Side-chain requirements of a nanobody directed at a Moraxellaceae DUF2190 protein

The nanobody covered a surface of strands and adjoining loops on a DUF2190 family protein from Moraxellaceae, where exposed hydrophobic side chains lay beside polar groups available for hydrogen bonding. All structures and outcomes below were computed by a structure prediction model, and real binding may differ.

Target sequence, possibly a single domain of the protein: MANTTKSAIVAVTMLAMSELIGNRFVSAKGKQATADDPIFGIVPVDAKQGESVAVEILGVGIVESGGAIERGDKVGSDAQGCAVKSETGQFIALSSASGANEPVKVLLR

Starting nanobody: EVQLVESGGGLVQPGGSLRLSCAASGYTFSINAMGWYRQAPGKGREFVAAITSGGDTSYADSVKGRFTISRDNSKNTVYLQMNSLRAEDTAVYYCAAHIFAPGSTPYWGQGTQVTVSS

Backbone model:
Amino acid sequence: MANTTKSAIVAVTMLAMSELIGNRFVSAKGKQATADDPIFGIVPVDAKQGESVAVEILGVGIVESGGAIERGDKVGSDAQGCAVKSETGQFIALSSASGANEPVKVLLR
Amino acid sequence: EVQLVESGGGLVQPGGSLRLSCAASGYTFSINAMGWYRQAPGKGREFVAAITSGGDTSYADSVKGRFTISRDNSKNTVYLQMNSLRAEDTAVYYCAAHIFAPGSTPYWGQGTQVTVSS
Repeated sequence: MANTTKSAIVAVTMLAMSELIGNRFVSAKGKQATADDPIFGIVPVDAKQGESVAVEILGVGIVESGGAIERGDKVGSDAQGCAVKSETGQFIALSSASGANEPVKVLLR
Repeated sequence: EVQLVESGGGLVQPGGSLRLSCAASGYTFSINAMGWYRQAPGKGREFVAAITSGGDTSYADSVKGRFTISRDNSKNTVYLQMNSLRAEDTAVYYCAAHIFAPGSTPYWGQGTQVTVSS
């Protein structure tokens, strides 16, 4: 059977308006997300200012943690675009992190 | 059918000014980002400035404070005002259209030469 990728991940191309660090959140303005930003999606790879980058907007994404997260937590961005537990977070954690700088699965919807 | 046509390049003395224009057609200009890039002989293309559909701007550090990007959606045109020009600004300047879509790549204009020389 051919492996037609029915990925839970949908991505759109966006202009990087700043340097972007991979596996972190990006805002709709094309910049690395900061705290309380509405999150557009996850940039899976580093991008330089002025480059086109694929941004994951739907499905299961991988994002770097900014602190401890438990499966089921609501997740938003910290000041560096990393995932943190947030009562107003847009996304749901699908895995845990014991602290900062760990990969976390999040549901992008 | 996307067409981008740059104009306004030329020869200018150091410290002078130029205004580049990029007329766009063949797509919905008002909802897409636009950028300016430049390429000096023997060098790679480098980012200069960009503007989103919403008017947010971004500049390379080397041009901040000297260059201003703007757009006029009624004329489907993006502009680059270049002030305090230096010899290092000598390059072919390209505009690019960044179409918001899965898997898209930028569309490029033909370029306009800017030469800063005494």

Residues are numbered sequentially along each chain, without an antibody scheme. Initially, the binder's CDR3 lay against target Val12, Thr13, Leu15 and Phe40, and CDR1 also touched Leu15. CDR2 met target Met17, Lys29 and Gln49, while framework residues Tyr37 and Phe47 covered target Gly50. Each trial mutated the best design so far, termed the parent, and was compared with it. Mutations always refer to the binder.

Trial 1. S104R+P106D altered CDR3, where the backbone of Ser104 hydrogen-bonded to target Thr13 and Pro106 grazed target Ser52. The result was a predicted loss. Asp106 formed a hydrogen bond to Ser52, but Arg104 scarcely reached Thr13. The new bond may not have repaid the old one, although the two effects were not separated.

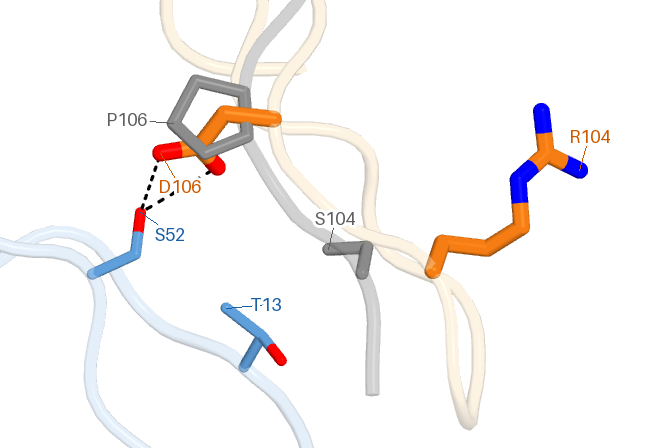
S104R+P106D near target Thr13 and Ser52, with old side chains in gray, new ones in orange and target residues in blue. Only one of the repeated predictions is pictured each time, with dashes for its possible hydrogen bonds; some don't hold up in repeat predictions, and the text doesn't count them.

Trial 2. A50V enlarged a CDR2 alanine that rested against target Met17. A predicted loss followed. Val50 reached target Leu15 as well as Met17, but binder Asp56 stopped packing against target Lys29. The branched side chain may have shifted CDR2 enough to offset the added hydrophobic contact.

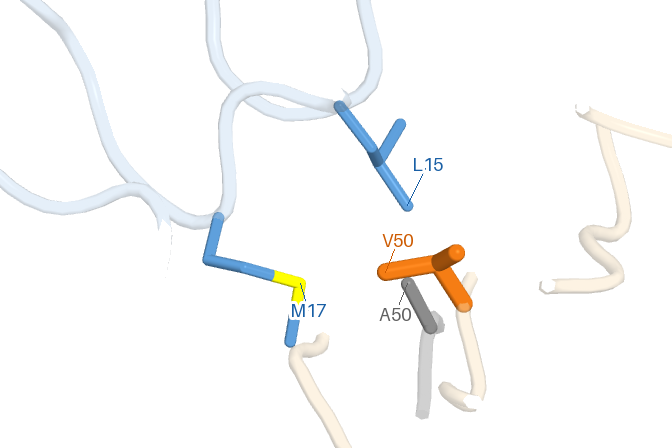
A50V with target Leu15 and Met17.

Trial 3. F29S+G103N replaced Phe29 in CDR1, which had no stable target contact, and Gly103 in CDR3, whose backbone bonded to target Thr13. The pair gave a predicted gain and became the parent. Asn103 kept the bond, and Ser29 remained off the interface. Binder Phe100 moved from target Val12 to Met14, while binder Ala33 loosened from target Leu15. A reseated CDR3 could explain the gain, but neither mutation can be credited alone.

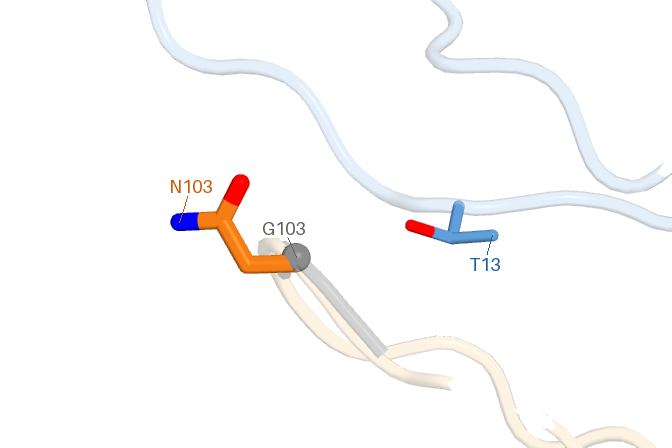
G103N beside target Thr13.

Trial 4. S58Y+P106A changed Ser58 in CDR2, which packed against target Met17 and hydrogen-bonded to its backbone and to target Gln49, together with Pro106 at the margin of target Ser52. The predicted loss was large. The nanobody adopted a different pose, with Tyr58 against target Ile9 and Val10 and Ala106 brushing target Arg109. The aromatic ring probably did not fit the serine's site.

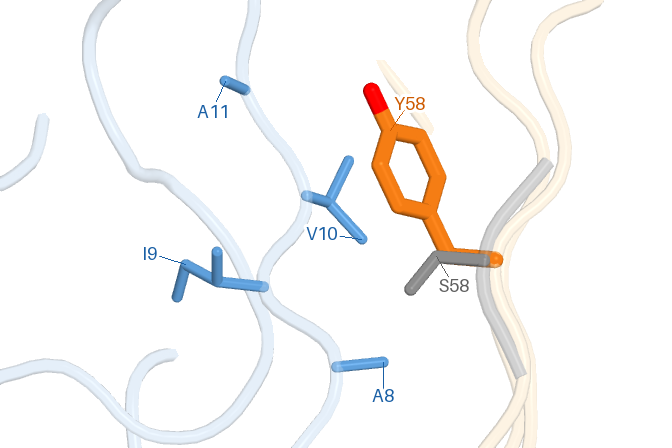
S58Y with target Ala8, Ile9, Val10 and Ala11, the old binder laid onto the new pose.

Trial 5. A101F+P102S concerned CDR3, where Ala101 paired backbone to backbone with target Thr13 and Pro102 lay against target Val12. This variant showed a predicted loss. Both new residues made only glancing contact with Val12 and Thr13, and binder Ser104 also lost its bond to Thr13. Added bulk, removal of the rigid proline, or both may have drawn the loop off the strand.

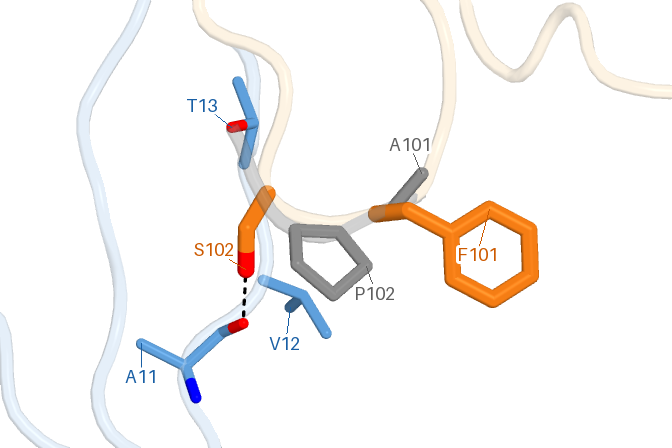
A101F+P102S alongside target Ala11, Val12 and Thr13.

Trial 6. S104D introduced an acidic side chain at the CDR3 serine whose backbone bonded to target Thr13. It produced a predicted loss. Like arginine earlier, aspartate gave up the bond. A similar result with opposite charges suggested that the position depended on local shape more than on the sign of the charge.

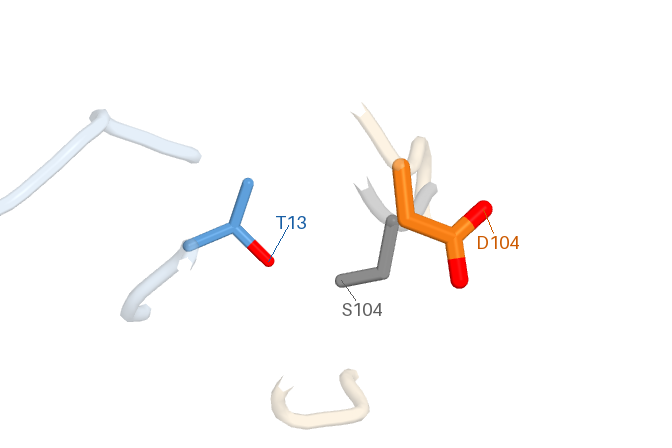
S104D next to target Thr13.

Trial 7. D56L+S58F made two CDR2 positions hydrophobic. Asp56 had formed a salt bridge with target Lys29, and Ser58 had bonded to target Met17 and Gln49. A large predicted loss resulted, and the model could not place the nanobody reliably. Neither new side chain can make those polar interactions, which offered a plausible cause.

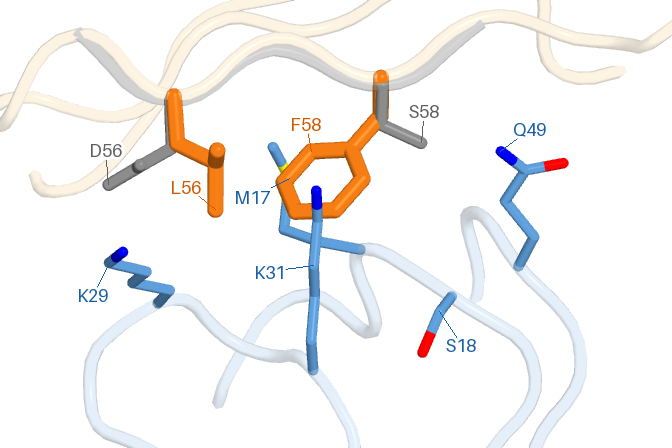
D56L+S58F laid onto the earlier design's pose, with target Met17, Ser18, Lys29, Lys31 and Gln49.

Trial 8. Y59G removed the side chain of a CDR2 tyrosine whose backbone hydrogen-bonded to target Gln49. The prediction was essentially unchanged, and the parent was retained. Gly59 made the same bond, suggesting that the ring contributed little to the interface.

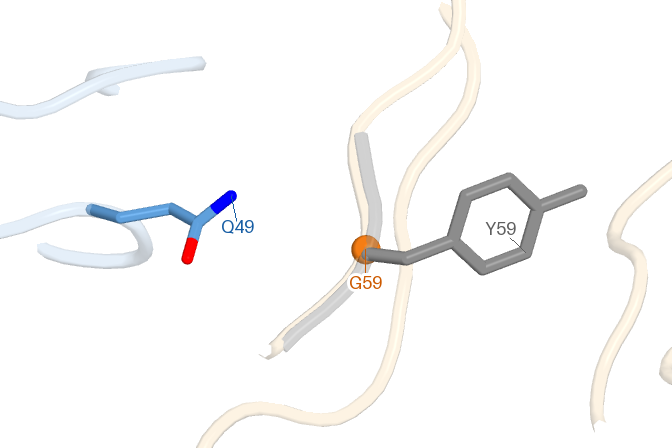
Y59G with target Gln49.

Trial 9. S58L+I99M replaced Ser58, the hydrogen-bonding partner of target Met17 and Gln49, and Ile99, a CDR3 residue only skimming target Thr13. Together they brought a large predicted loss. Leu58 packed against Met17 and Gln49 without bonding to them, and binder Tyr37, Phe47 and Ala50 each lost packing. New contacts, including a backbone bond from Met99 to Thr13, did not compensate. Leucine may have wedged this side of the interface apart.

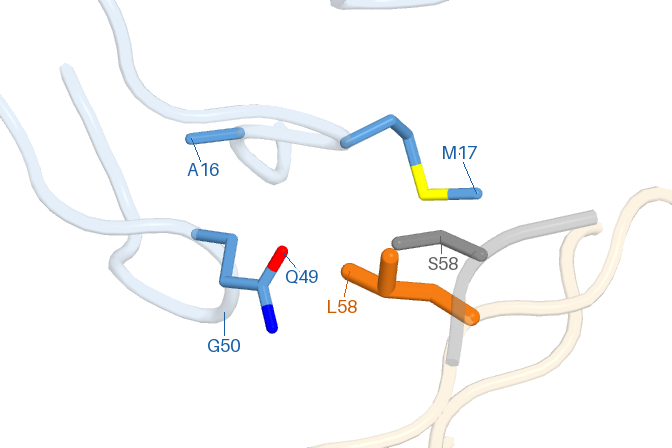
S58L among target Ala16, Met17, Gln49 and Gly50.

Trial 10. A33G+A101G removed methyl groups from Ala33 in CDR1, at the fringe of target Leu15, and Ala101 in CDR3, paired with target Thr13. The outcome was a predicted loss. Gly101 preserved the pairing, and binder Asn32 and His98 gained hydrogen bonds to target Leu15 and Ser52, respectively, but binder Phe100 left target Met14. The contacts gave no clear explanation, though glycine may have made the loops too flexible.

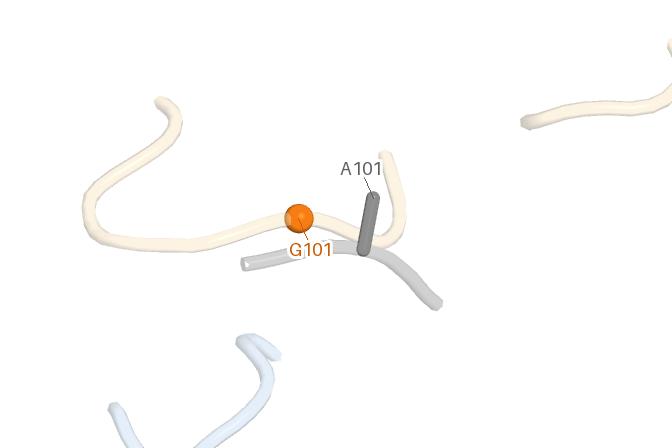
A101G, with no target residue close enough to be drawn.

Trial 11. S104L put a hydrophobic side chain in place of the serine bonded through its backbone to target Thr13. The model returned a predicted loss. Leu104 packed against target Thr13, Ser52 and Val53 but lacked the bond, and binder Phe100 slipped from target Met14. Every larger residue tried here had broken this bond, so serine's small size probably allowed the backbone its close approach.

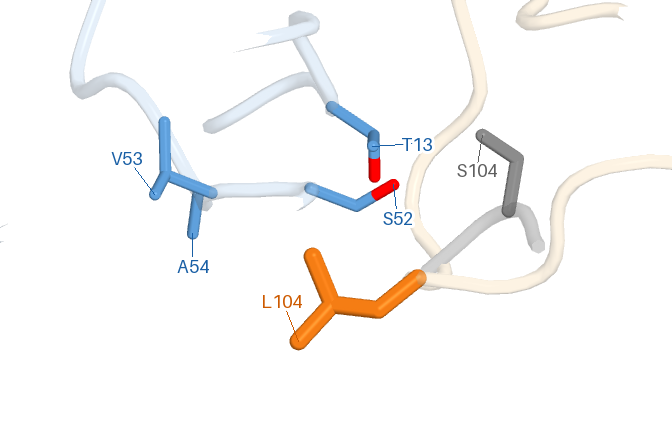
S104L with target Thr13, Ser52, Val53 and Ala54.

Trial 12. P102G exchanged the CDR3 proline lying against target Val12 for the most flexible residue. This single mutation caused a predicted loss. Gly102 only brushed the strand, binder Ser104 released target Thr13, and binder Phe100 left target Met14, although binder Ala33 regained target Leu15. Proline appeared both to supply packing and to hold its neighbours in position.

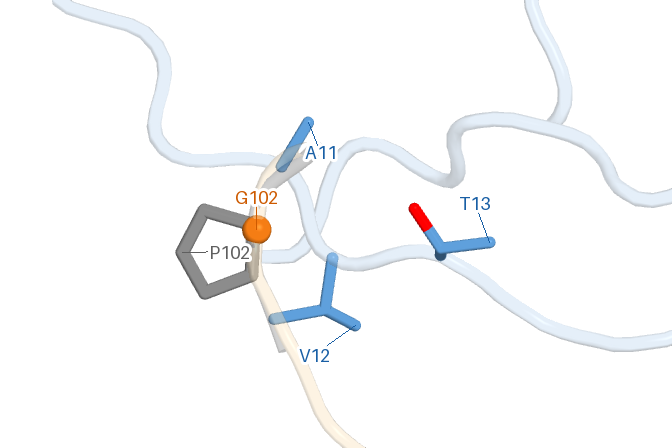
P102G along target Ala11, Val12 and Thr13.

Trial 13. I51P+D56S altered CDR2 at Ile51, which lightly touched target Met17, and Asp56, the salt-bridge partner of target Lys29. The pair incurred a large predicted loss, with no dependable binding pose. Proline lacks a backbone amide hydrogen and may have distorted the strand leading into the loop, while serine removed the charge. Their shares could not be distinguished.

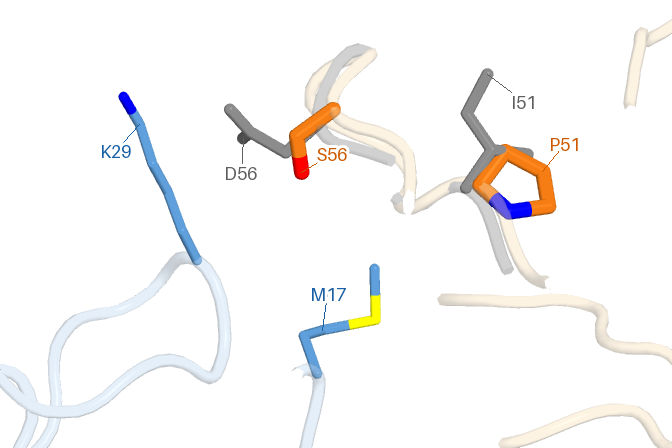
I51P+D56S with target Met17 and Lys29.

Trial 14. A101I+P102V placed branched residues where Ala101 had paired with target Thr13 and Pro102 had covered target Val12. A predicted loss was the result. The backbone pairing and the Val12 packing both disappeared, while binder Ala33 returned to target Leu15. Hydrophobicity alone seemed unable to replace the shape of the alanine–proline segment.

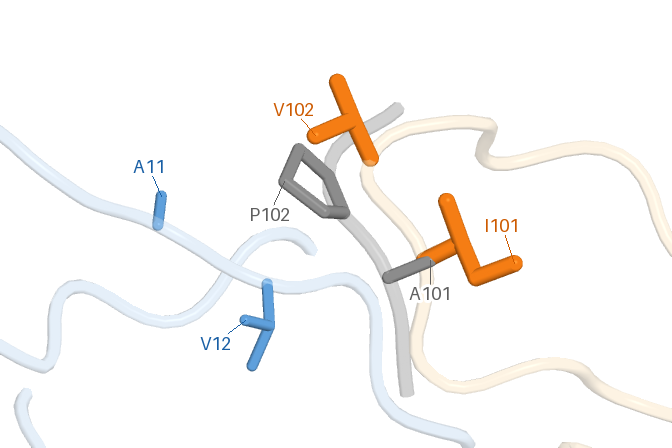
A101I+P102V near target Ala11 and Val12.

Trial 15. S58N+Y59M changed adjacent CDR2 residues: Ser58, bonded to target Met17 and Gln49, and Tyr59, whose backbone also bonded to Gln49. The variant suffered a large predicted loss. Asn58 reproduced the serine's contacts, but Met59 lost the backbone bond. Since glycine had been tolerated at position 59, the longer asparagine may have displaced its neighbour, but the contacts did not account for so large an effect.

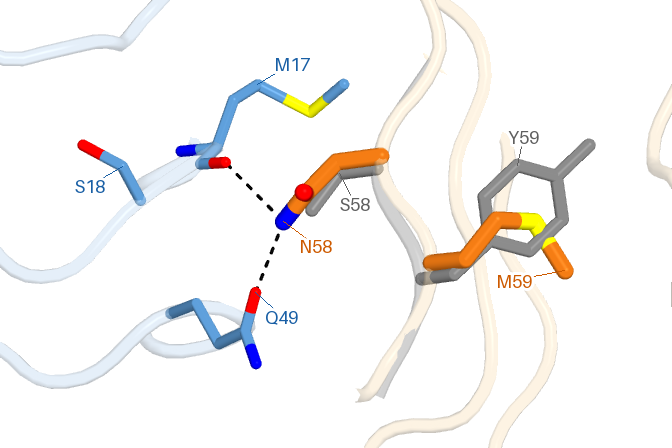
S58N+Y59M with target Met17, Ser18 and Gln49.

Trial 16. T52I made a CDR2 threonine that packed against target Met17 larger and nonpolar. There was no appreciable predicted gain or loss, so the parent stood. Ile52 kept Met17 and also reached target Lys29. The position apparently had room for the extra bulk but drew little benefit from it.

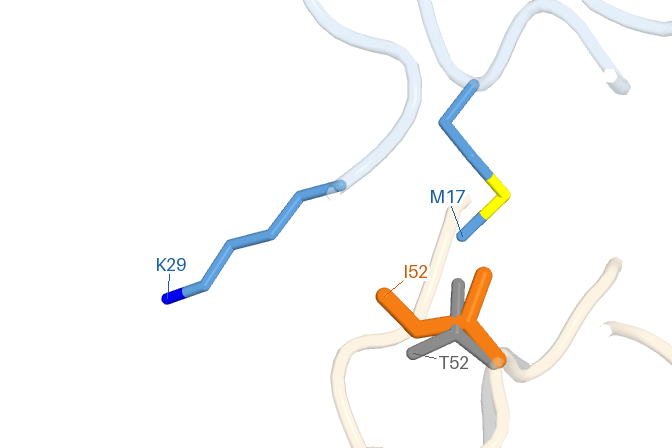
T52I with target Met17 and Lys29.

Trial 17. I51V+T57D modified Ile51, at the edge of target Met17, and Thr57, whose backbone hydrogen-bonded to target Lys31. The predicted outcome was about level with the parent, which was kept. Both contacts persisted, although binder Asp56 lost its salt bridge to target Lys29. That bridge therefore seemed dispensable, at least with another acidic residue next door.

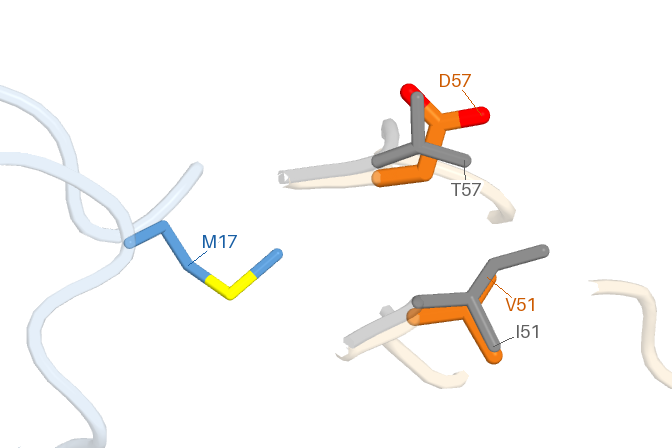
I51V+T57D near target Met17.

Trial 18. A33L enlarged the CDR1 alanine that lay just within reach of target Leu15. The consequence was a large predicted loss, and no reliable complex emerged. The space beside Leu15 was probably too tight for leucine, despite its suitable hydrophobic character.

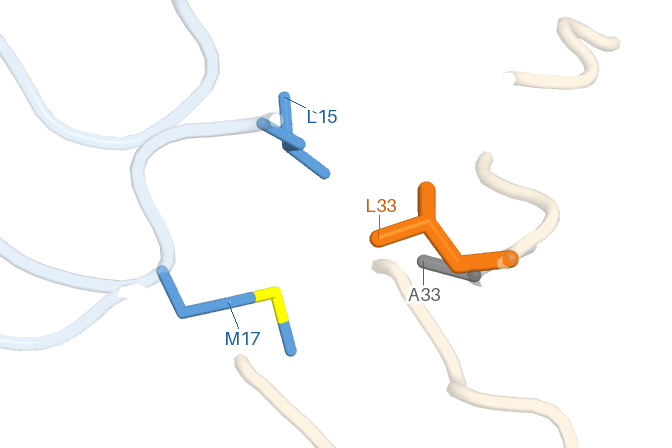
A33L with target Leu15 and Met17.

Trial 19. F100Y added a hydroxyl group to the CDR3 ring that packed against target Met14 and Phe40. It yielded a predicted gain and was carried forward. Tyr100 kept Met14 and exchanged Phe40 for target Leu15, while binder Asn103 lost its backbone bond to target Thr13. The more polar ring may have settled better along the strand, although no hydrogen bond from the hydroxyl was evident.

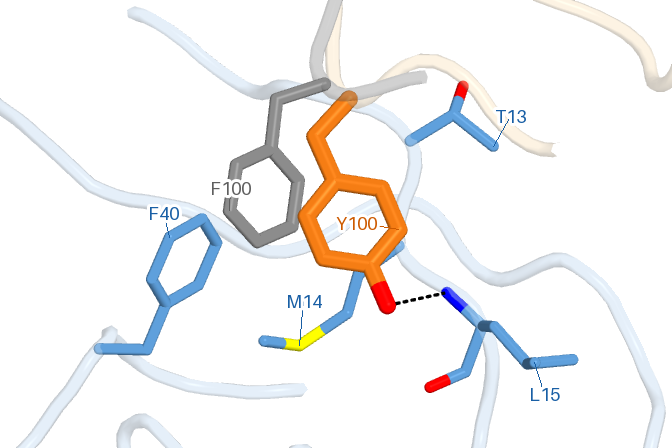
F100Y with target Thr13, Met14, Leu15 and Phe40.

The best design overall carried F29S+G103N+F100Y. It represented a large predicted gain over the starting nanobody, and its interface was modelled with confidence.

Final nanobody: EVQLVESGGGLVQPGGSLRLSCAASGYTSSINAMGWYRQAPGKGREFVAAITSGGDTSYADSVKGRFTISRDNSKNTVYLQMNSLRAEDTAVYYCAAHIYAPNSTPYWGQGTQVTVSS

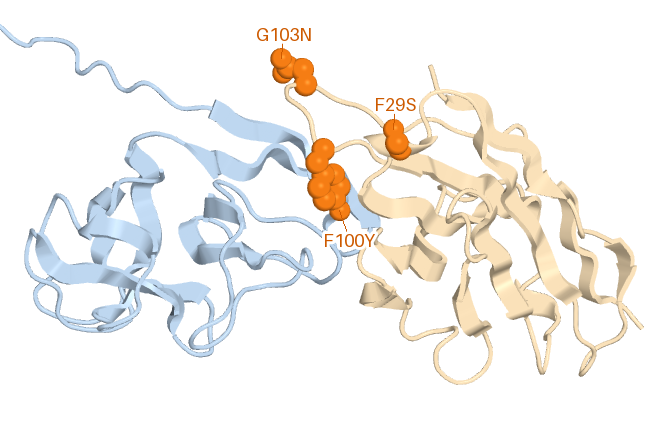
The final complex, with the target in pale blue, the binder in pale orange and side chains that differ from the start as orange spheres.

Along the target strand from Val12 to Leu15, the predictions favored a CDR3 that preserved backbone hydrogen bonds to Thr13. This meant keeping binder Ala101 small, the rigid Pro102 against Val12, and a compact serine at position 104. Tyrosine was preferred to phenylalanine at position 100, where it covered target Met14 and Leu15 alongside binder His98. Ser29 and Asn103 were favored as a pair.

Around target Met17, Gln49 and Gly50, the predictions favored a close fit, with alanine at binder position 50, serine at 58, and the framework aromatics Tyr37 and Phe47 in place. Every variant that replaced Ser58 showed a large predicted loss, though each also carried another mutation. Positions 52, 57 and 59 tolerated the substitutions that preserved their contacts, and binder Asp56 complemented target Lys29 without its salt bridge appearing essential. The changes to avoid were added bulk at binder positions 33, 50, 58 and 104, removal of Pro102, and the exchange of a well-placed hydrogen bond for more hydrophobic contact.